# Mutating a nanobody against GABARAPL2

The target was gamma-aminobutyric acid receptor-associated protein-like 2 (GABARAPL2) from Percomorphaceae fish, a member of the ATG8 family of autophagy proteins. The binder was a 124-residue nanobody. Every structure and outcome here was predicted by a model, and none was verified by measurement.

Target sequence: MKWMFKEDHSLEHRCVESAKIRNKYPDRVPVIVEKVSGSQIVDIDKRKYLVPSDITVAQFMWIIRKRIQLPSEKAIFLFVDKTVPQSSLTMGQLYDKEKDEDGFLYVAYSGENTFG

Starting nanobody: EVQLVESGGGLVQPGGSLRLSCAASGFTISDHFMSWVRQAPGKGLEWIGRIDFFGGLRYNPSLKSLVTISRDNSKNTLYLQMNSLRAEDTATYYCAKEKDLHEMSIDSPLYDYWGQGTTVTVSS

Modelled complex:
Amino acid sequence: MKWMFKEDHSLEHRCVESAKIRNKYPDRVPVIVEKVSGSQIVDIDKRKYLVPSDITVAQFMWIIRKRIQLPSEKAIFLFVDKTVPQSSLTMGQLYDKEKDEDGFLYVAYSGENTFG
Amino acid sequence: EVQLVESGGGLVQPGGSLRLSCAASGFTISDHFMSWVRQAPGKGLEWIGRIDFFGGLRYNPSLKSLVTISRDNSKNTLYLQMNSLRAEDTATYYCAKEKDLHEMSIDSPLYDYWGQGTTVTVSS
Repeated sequence: MKWMFKEDHSLEHRCVESAKIRNKYPDRVPVIVEKVSGSQIVDIDKRKYLVPSDITVAQFMWIIRKRIQLPSEKAIFLFVDKTVPQSSLTMGQLYDKEKDEDGFLYVAYSGENTFG
Repeated sequence: EVQLVESGGGLVQPGGSLRLSCAASGFTISDHFMSWVRQAPGKGLEWIGRIDFFGGLRYNPSLKSLVTISRDNSKNTLYLQMNSLRAEDTATYYCAKEKDLHEMSIDSPLYDYWGQGTTVTVSS
């Protein structure tokens, strides 16, 4: 998947920013949220989130639904590295396992139960 | 307009209990992370605890046995129950609204709105 955040910011700048976030907010993890290319779901207007490490993936999904104002009858699926993360993991656990080399966790969302 | 108004402070004897309230208007408290913070005279801010919009609670470990945070969504009101109060708990107590997760930056404060505070004095 092509990440617009990576297109807009050099690796050096992304590394510096994630390190600063982690230092200033040790209880939070930096997360990038972008729509899977070609998905029919509504685009998100903000892609960078400073997420408390103690909330679960399920809870973060509710935050995303709220942000895009997704009607309750519409499905949303979250993907990390093309895989659906366990909903009971905390965002801190997910970050430690799946963070990118630049120090951000990249989360894709889709209206379909398939990546890409 | 966003407002946070704390109340319930006053003079209390050591060992006593007190419940503080924070009435919110201009936003729905259950849609945000809300914190209680206190400031003793001549001292810095001390974080007490937080309630997230799922009702999840997190407390300062040094205060966890003394305090309980709750909210009443129908009254848009946050509460702080304090027990076994000591002279060192004398402080001004504030409720505060955290910035939304996408609005935070390394150059901005964690809280975007504060109440005026309510003063608790623990004295015989």

Numbering runs sequentially along each chain, without an antibody scheme. The target's site included strand residues Arg28 and Lys48 through Pro52. Helices contributed Lys20, Ile21 and Lys24, along with Gln59, Trp62, Ile63, Lys66 and Arg67, while loops supplied Tyr25, Lys46, Asp54 and Ile55.

Each mutant was built on and compared with the best design so far, called the reference.

## 1. Ile106Ala

With Ile106Ala, predicted binding went up. In the binder's CDR3, alanine lay against target Lys20 and Ile21 and made a backbone hydrogen bond to Lys24, just as isoleucine had. Elsewhere, binder Arg58 lost its salt bridge to target Asp27, and binder Ser105 its backbone hydrogen bond to target Tyr25, so the contacts did not explain the gain. This mutant became the reference.

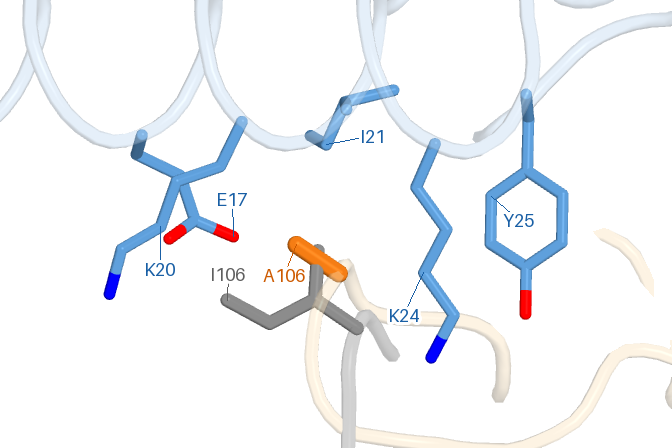
Ile106Ala, with the old side chain gray, the new one orange, and target residues including Lys20, Ile21 and Lys24 blue. Throughout, dashed lines are the polar contacts of just the one model drawn; the text follows the consensus of the predictions, so the two can differ.

## 2. Phe33His+Arg50Val

Let's talk about Phe33His+Arg50Val. It hurt predicted binding. In CDR1, Phe33 had touched target Pro52 and Ile55, whereas the more polar histidine reached only Pro52. In CDR2, Arg50 had formed a salt bridge with target Asp54 while sitting near the like-charged Arg28, and valine made no lasting contact. Relieving that repulsion apparently did not make up for the losses.

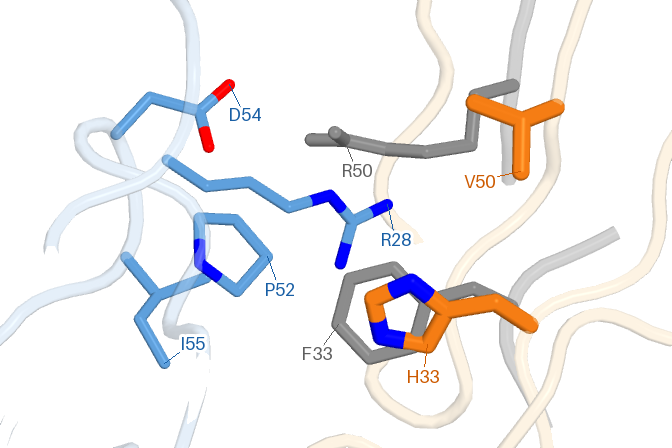
Phe33His+Arg50Val beside target Arg28, Pro52, Asp54 and Ile55.

## 3. Phe33Ala+Arg50Gly

Phe33Ala+Arg50Gly was unfavorable for modelled binding. Neither small replacement stayed in touch with the target. In CDR2, Phe53 gained contact with target Lys66, while Phe54 left target Trp62. Stripping away nonpolar surface and a salt bridge was a plausible cost, though the mutations' shares could not be separated.

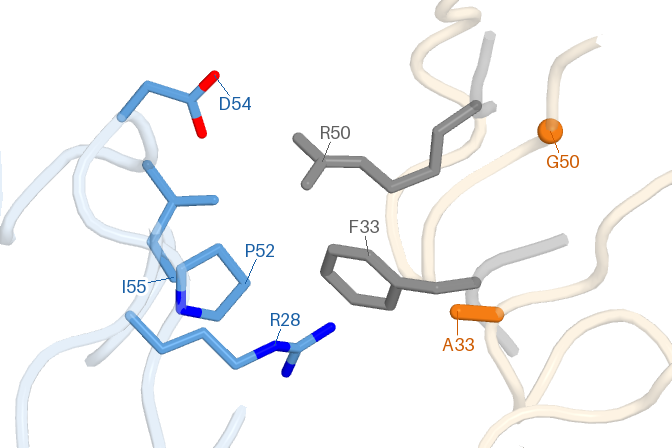
Phe33Ala+Arg50Gly with target Arg28, Pro52, Asp54 and Ile55.

## 4. Phe33Met+Leu110Val

In the case of Phe33Met+Leu110Val, affinity was expected to stay about the same. Binder Met33 kept target Pro52 but lost Ile55. In CDR3, Val110 still touched target Tyr25, without leucine's backbone hydrogen bond to it.

Other contacts may have compensated: binder Arg50 paired with target Asp27, and target Tyr25 gained packing from binder Met104 and a backbone hydrogen bond from Ser105. The reference was unchanged.

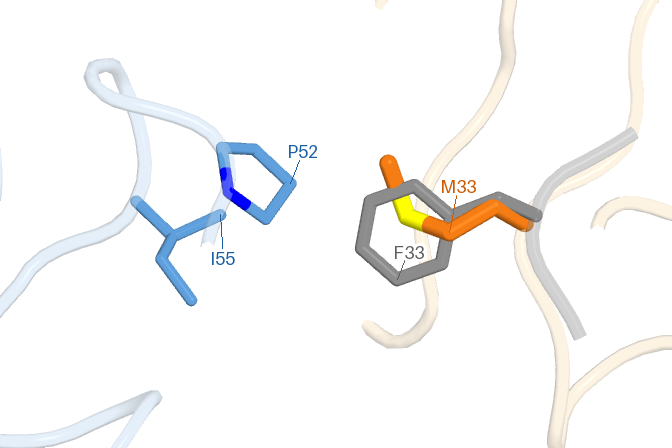
Phe33Met beside target Pro52 and Ile55.

## 5. Asp52Met+Met104Gly

Asp52Met+Met104Gly versus the reference, on predicted binding: advantage to the mutant. In CDR2, Asp52 had lacked a steady partner, while methionine reached target Ile55. In CDR3, Met104 had rested on target Leu50, which glycine only grazed.

Binder Phe53 gained contact with target Lys66, and binder Leu110 with target Arg28. Binder Asp31 traded its salt bridge to Lys66 for a backbone hydrogen bond, while Phe33 left target Pro52 and Ser108 lost its bond to target Lys24. Placing a nonpolar chain beside Ile55 may have helped, but neither mutation was tested alone. Both were carried forward.

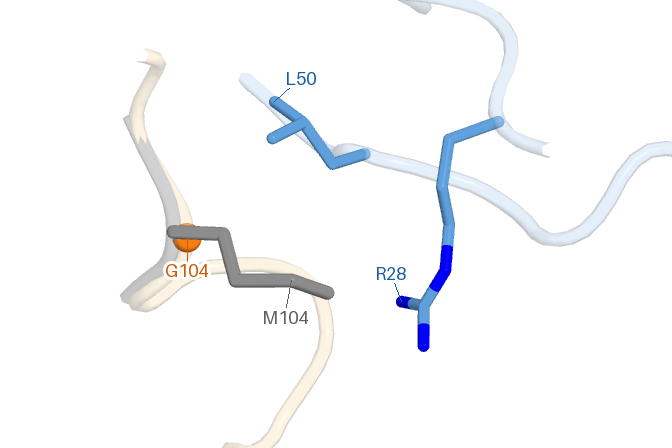
Met104Gly near target Arg28 and Leu50.

## 6. Leu110Tyr

What happened to computed binding with Leu110Tyr was that it went down. Tyrosine kept leucine's contacts with target Tyr25 and Arg28 and added a hydrogen bond to Arg28. However, binder Leu101 lost contact with target Tyr49. The larger ring may have shifted CDR3, a reminder that an added hydrogen bond need not improve the whole interface.

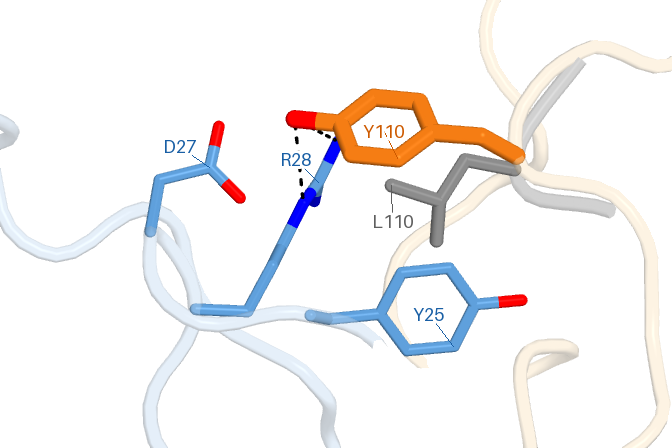
Leu110Tyr with target Tyr25, Asp27 and Arg28.

## 7. His102Met+Ser105Glu

Consider His102Met+Ser105Glu. It hurt predicted binding badly. In CDR3, His102 had nestled against target Lys46, Tyr49 and Arg67, hydrogen bonding to Arg67. Methionine instead sat by Tyr25, Arg28 and Leu50, taking over the backbone hydrogen bond to Leu50 from binder Leu101, which also lost target Pro52.

Binder Ser105 had only brushed the target, whereas glutamate paired with target Lys48 but approached the like-charged Glu17. The loop appeared to have slipped out of register, and a new salt bridge from binder Glu103 to target Arg67 did not rescue it.

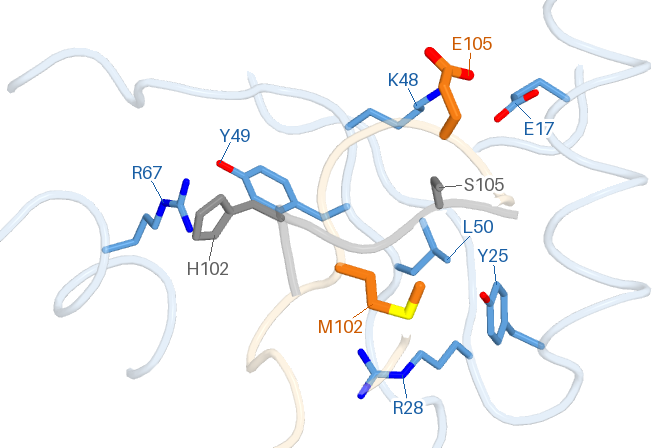
His102Met+Ser105Glu among target Glu17, Tyr25, Arg28, Lys48, Tyr49, Leu50 and Arg67.

## 8. Met52Phe+Ala106Ile

Met52Phe+Ala106Ile was strongly unfavorable for predicted binding. Binder Met52 had touched target Ile55, and Ala106 had met target Lys20, Ile21 and Lys24. The mutant could not be placed reliably, leaving no new contacts to interpret. Isoleucine had already done worse than alanine at 106, but the phenylalanine's contribution remained unknown.

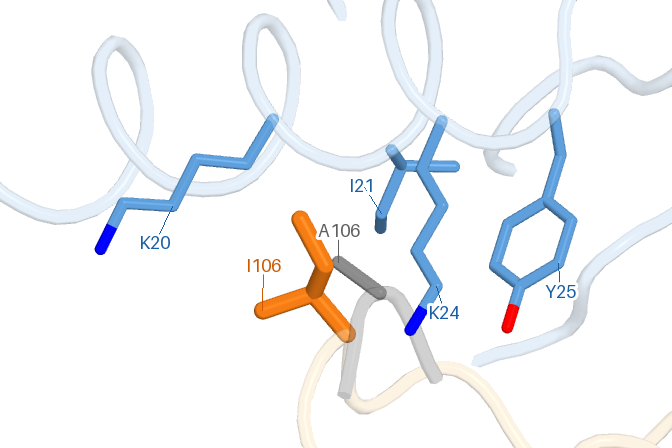
Ala106Ile with target Lys20, Ile21, Lys24 and Tyr25.

## 9. His102Asp

Given His102Asp, affinity was expected to decrease sharply. Aspartate still touched target Lys46 and Tyr49, but replaced histidine's packing and hydrogen bond with Arg67 by a salt bridge. An acid looks attractive between basic residues, yet the charge pair probably could not repay the loss of the ring and the cost of taking a carboxylate partly out of water.

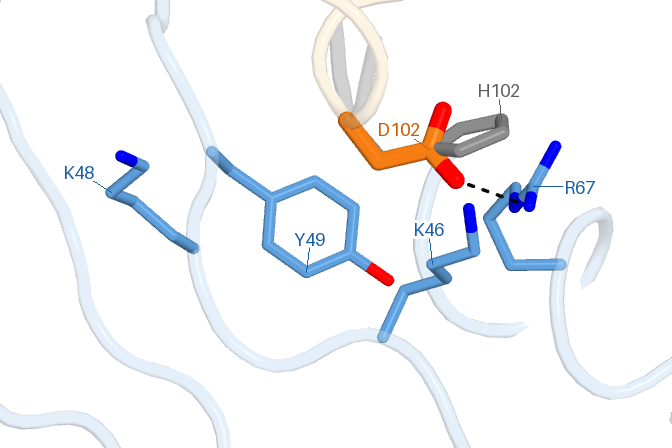
His102Asp beside target Lys46, Lys48, Tyr49 and Arg67.

## 10. Gly104Trp+Ser105Tyr

Gly104Trp+Ser105Tyr against the reference, on modelled binding: a large advantage to the reference. Where glycine had skimmed target Leu50, tryptophan spread across Ile21, Lys48, Tyr49 and Leu50 and hydrogen bonded to Tyr49's backbone. Binder Tyr105 only brushed target Ile21.

Binder Asp107 gained a backbone hydrogen bond to target Lys24, but Leu101 lost target Tyr49. The bulky pair may have strained CDR3 despite the added contact.

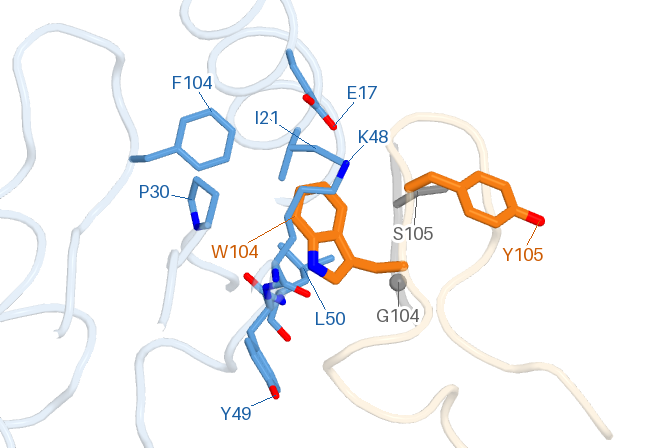
Gly104Trp+Ser105Tyr with target residues including Ile21, Lys48, Tyr49 and Leu50.

## 11. Leu110Val

With Leu110Val, predicted binding went far down. Valine kept target Tyr25 but fell short of Arg28, which leucine had reached. The same mutation had been part of a neutral pair in mutant 4, before Leu110 had gained that contact. Its cost therefore seemed to depend on the rest of the binder.

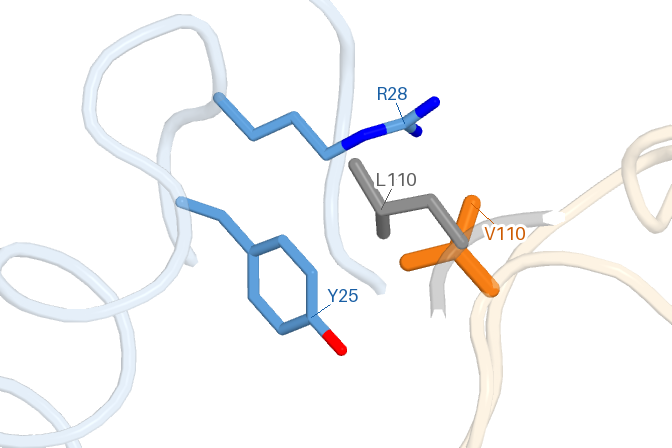
Leu110Val beside target Tyr25 and Arg28.

## 12. Leu101Ile+Leu110Trp

Let's turn to Leu101Ile+Leu110Trp. It severely hurt computed binding. In CDR3, Leu101 had been tucked among target Tyr49, Leu50, Val51, Pro52 and Ile63, its backbone bonded to that of Leu50. Binder Leu110 had leaned on target Tyr25 and Arg28. No trustworthy arrangement emerged for the mutant, so contacts could not explain the drop.

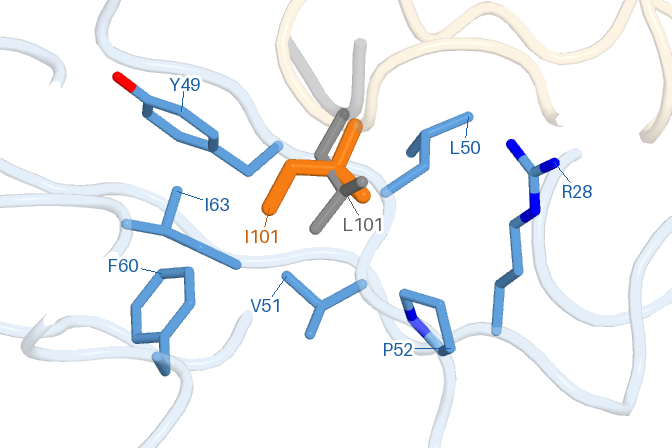
Leu101Ile with target residues including Tyr49, Leu50, Val51, Pro52 and Ile63.

## 13. Leu101Ile+Leu110Phe

Leu101Ile+Leu110Phe was highly unfavorable for predicted binding. Binder Ile101 kept the backbone bond and its contacts with target Tyr49, Leu50 and Ile63, but exchanged Val51 and Pro52 for Phe60. Binder Phe110 touched the same residues as leucine had.

Gains elsewhere, including binder Phe33 returning to target Pro52, did not compensate. Side-chain shape probably mattered beyond hydrophobicity, although neither mutation could be blamed individually.

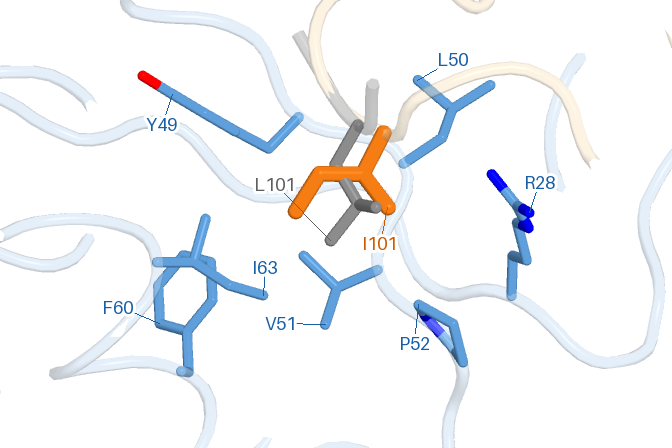
Leu101Ile among target residues including Val51, Pro52, Phe60 and Ile63.

## 14. Arg58Leu+Ser105Asp

In the case of Arg58Leu+Ser105Asp, affinity was predicted to fall steeply. In CDR2, Leu58 still touched target Asp54 but lacked arginine's hydrogen bond to its backbone. Binder Asp105 brought a negative charge near target Glu17, and Leu101 lost target Tyr49 and Val51. As in mutant 7, repulsion at 105 was a plausible contributor, again confounded by another mutation.

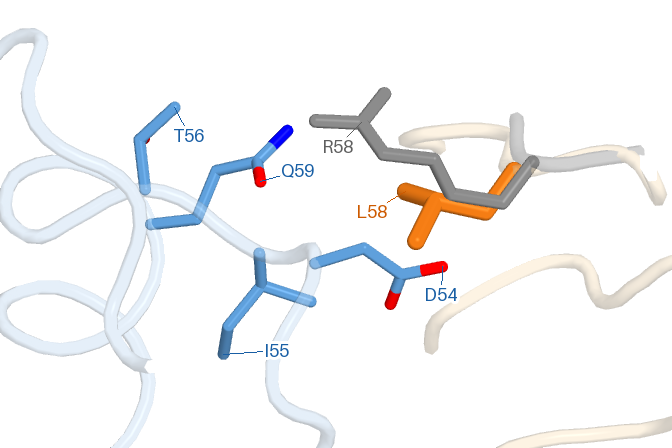
Arg58Leu near target Asp54, Ile55, Thr56 and Gln59.

## 15. Gly104Ile+Asp107Glu

Gly104Ile+Asp107Glu versus the reference, on computed binding: advantage to the mutant. Isoleucine settled against target Tyr25 and Leu50, where glycine had offered almost nothing. Also in CDR3, Asp107 had only grazed target Lys24, whereas the longer glutamate formed a salt bridge with Lys20.

Backbone hydrogen bonds returned from binder Ser108 to target Lys24 and from binder Leu110 to target Tyr25. Moderate nonpolar bulk and a longer-reaching acid may together have seated the loop better. Both mutations entered the reference.

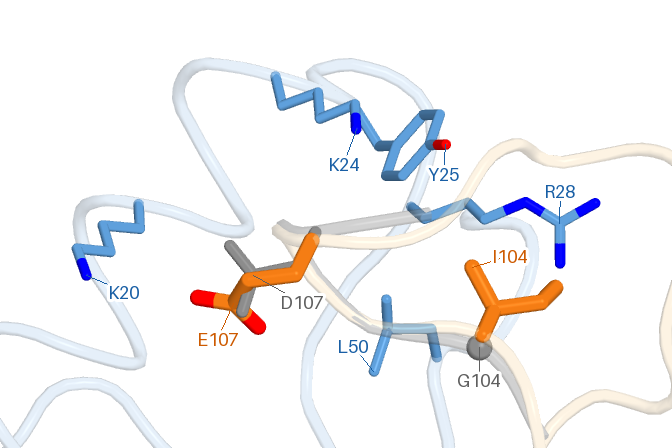
Gly104Ile+Asp107Glu with target Lys20, Lys24, Tyr25, Arg28 and Leu50.

## 16. Phe53Ile+His102Asp

What happened to modelled binding with Phe53Ile+His102Asp was that it dropped sharply. Binder Phe53 had spanned target Trp62, Ile63 and Lys66, and isoleucine missed Lys66, although binder Asp31 gained a salt bridge there. Binder Asp102 again traded histidine's contacts with target Arg67 for a charge pair, echoing mutant 9.

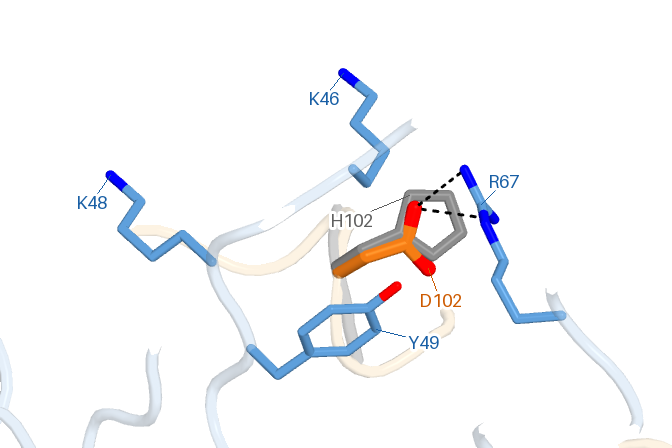
His102Asp with target Lys46, Lys48, Tyr49 and Arg67.

## 17. Phe53Ile

Now take Phe53Ile alone. It hurt predicted binding, though less than the preceding pair, suggesting that His102Asp had added to that loss. Isoleucine again kept target Trp62 and Ile63 but lost Lys66. Binder Asp31 paired with Lys66 and binder Phe54 reached target Ile55, yet the broad ring at 53 apparently covered this helix better.

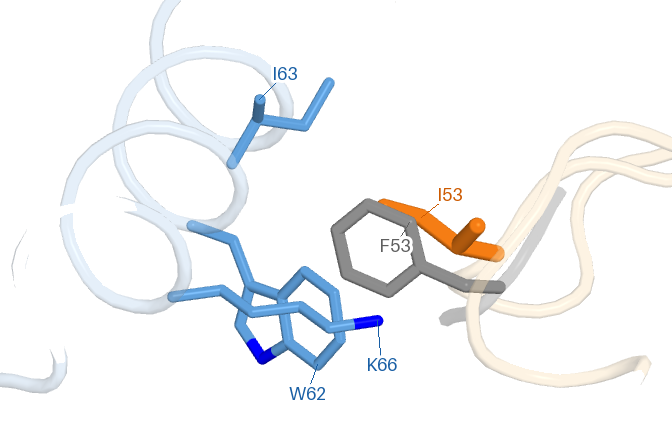
Phe53Ile beside target Trp62, Ile63 and Lys66.

## 18. Phe53Gln+Glu98Gln

Phe53Gln+Glu98Gln was unfavorable for computed binding. Binder Gln53 scarcely reached target Ile63 and lost Trp62 and Lys66. In CDR3, neutralizing Glu98 removed its salt bridge to target Arg28. Either loss could have mattered, and new salt bridges from binder Asp31 and Arg50 to target Lys66 and Asp54, respectively, did not offset them.

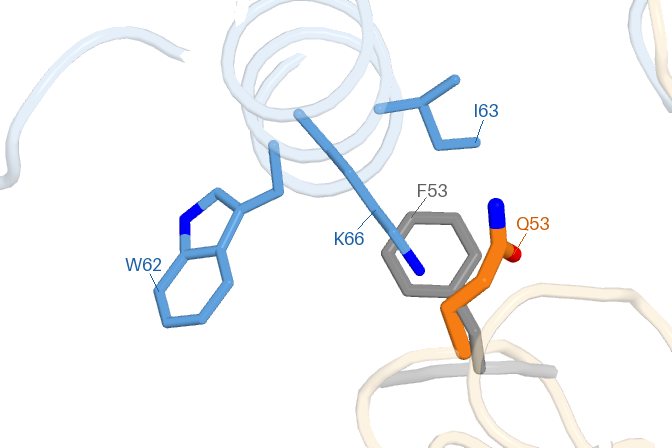
Phe53Gln with target Trp62, Ile63 and Lys66.

## The resulting design and what the target wants

The best design was mutant 15, carrying Asp52Met+Met104Ile+Ile106Ala+Asp107Glu relative to the start. Its predicted binding was far better than the starting nanobody's, with moderate confidence in the modelled interface.

Final nanobody: EVQLVESGGGLVQPGGSLRLSCAASGFTISDHFMSWVRQAPGKGLEWIGRIMFFGGLRYNPSLKSLVTISRDNSKNTLYLQMNSLRAEDTATYYCAKEKDLHEISAESPLYDYWGQGTTVTVSS

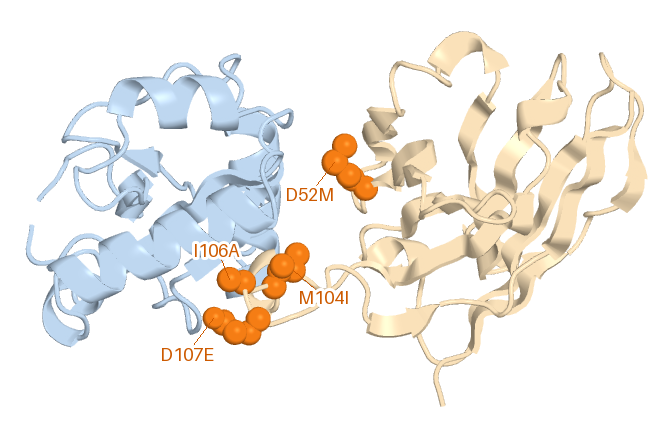
The final complex, with the target pale blue, the binder pale orange, and side chains that differ from the start as orange spheres.

The predictions favored a CDR3 anchored by Leu101, backbone bonded to target Leu50, and by His102 against target Lys46, Tyr49 and Arg67. They preferred small alanine to isoleucine at binder position 106, and leucine at 110 beside target Tyr25. As a pair, nonpolar Ile104 and acidic Glu107 suited target Leu50 and Lys20, respectively.

In CDR2, they favored aromatic Phe53 across target Trp62, Ile63 and Lys66. The best design also placed binder Met52 on target Ile55, Arg58 by target Asp54, and CDR3's Glu98 by target Arg28, though none of these was tested alone.

The predictions argued most directly against aspartate at binder position 102, isoleucine at 53, and tyrosine or, depending on context, valine at 110. Paired mutations also cautioned against acids at 105, large aromatics at both 104 and 105, isoleucine at 101 with an aromatic at 110, and replacing Phe33 and Arg50 together. Extra salt bridges or hydrogen bonds did not rescue any mutant that disturbed the packing around binder Leu101 or His102.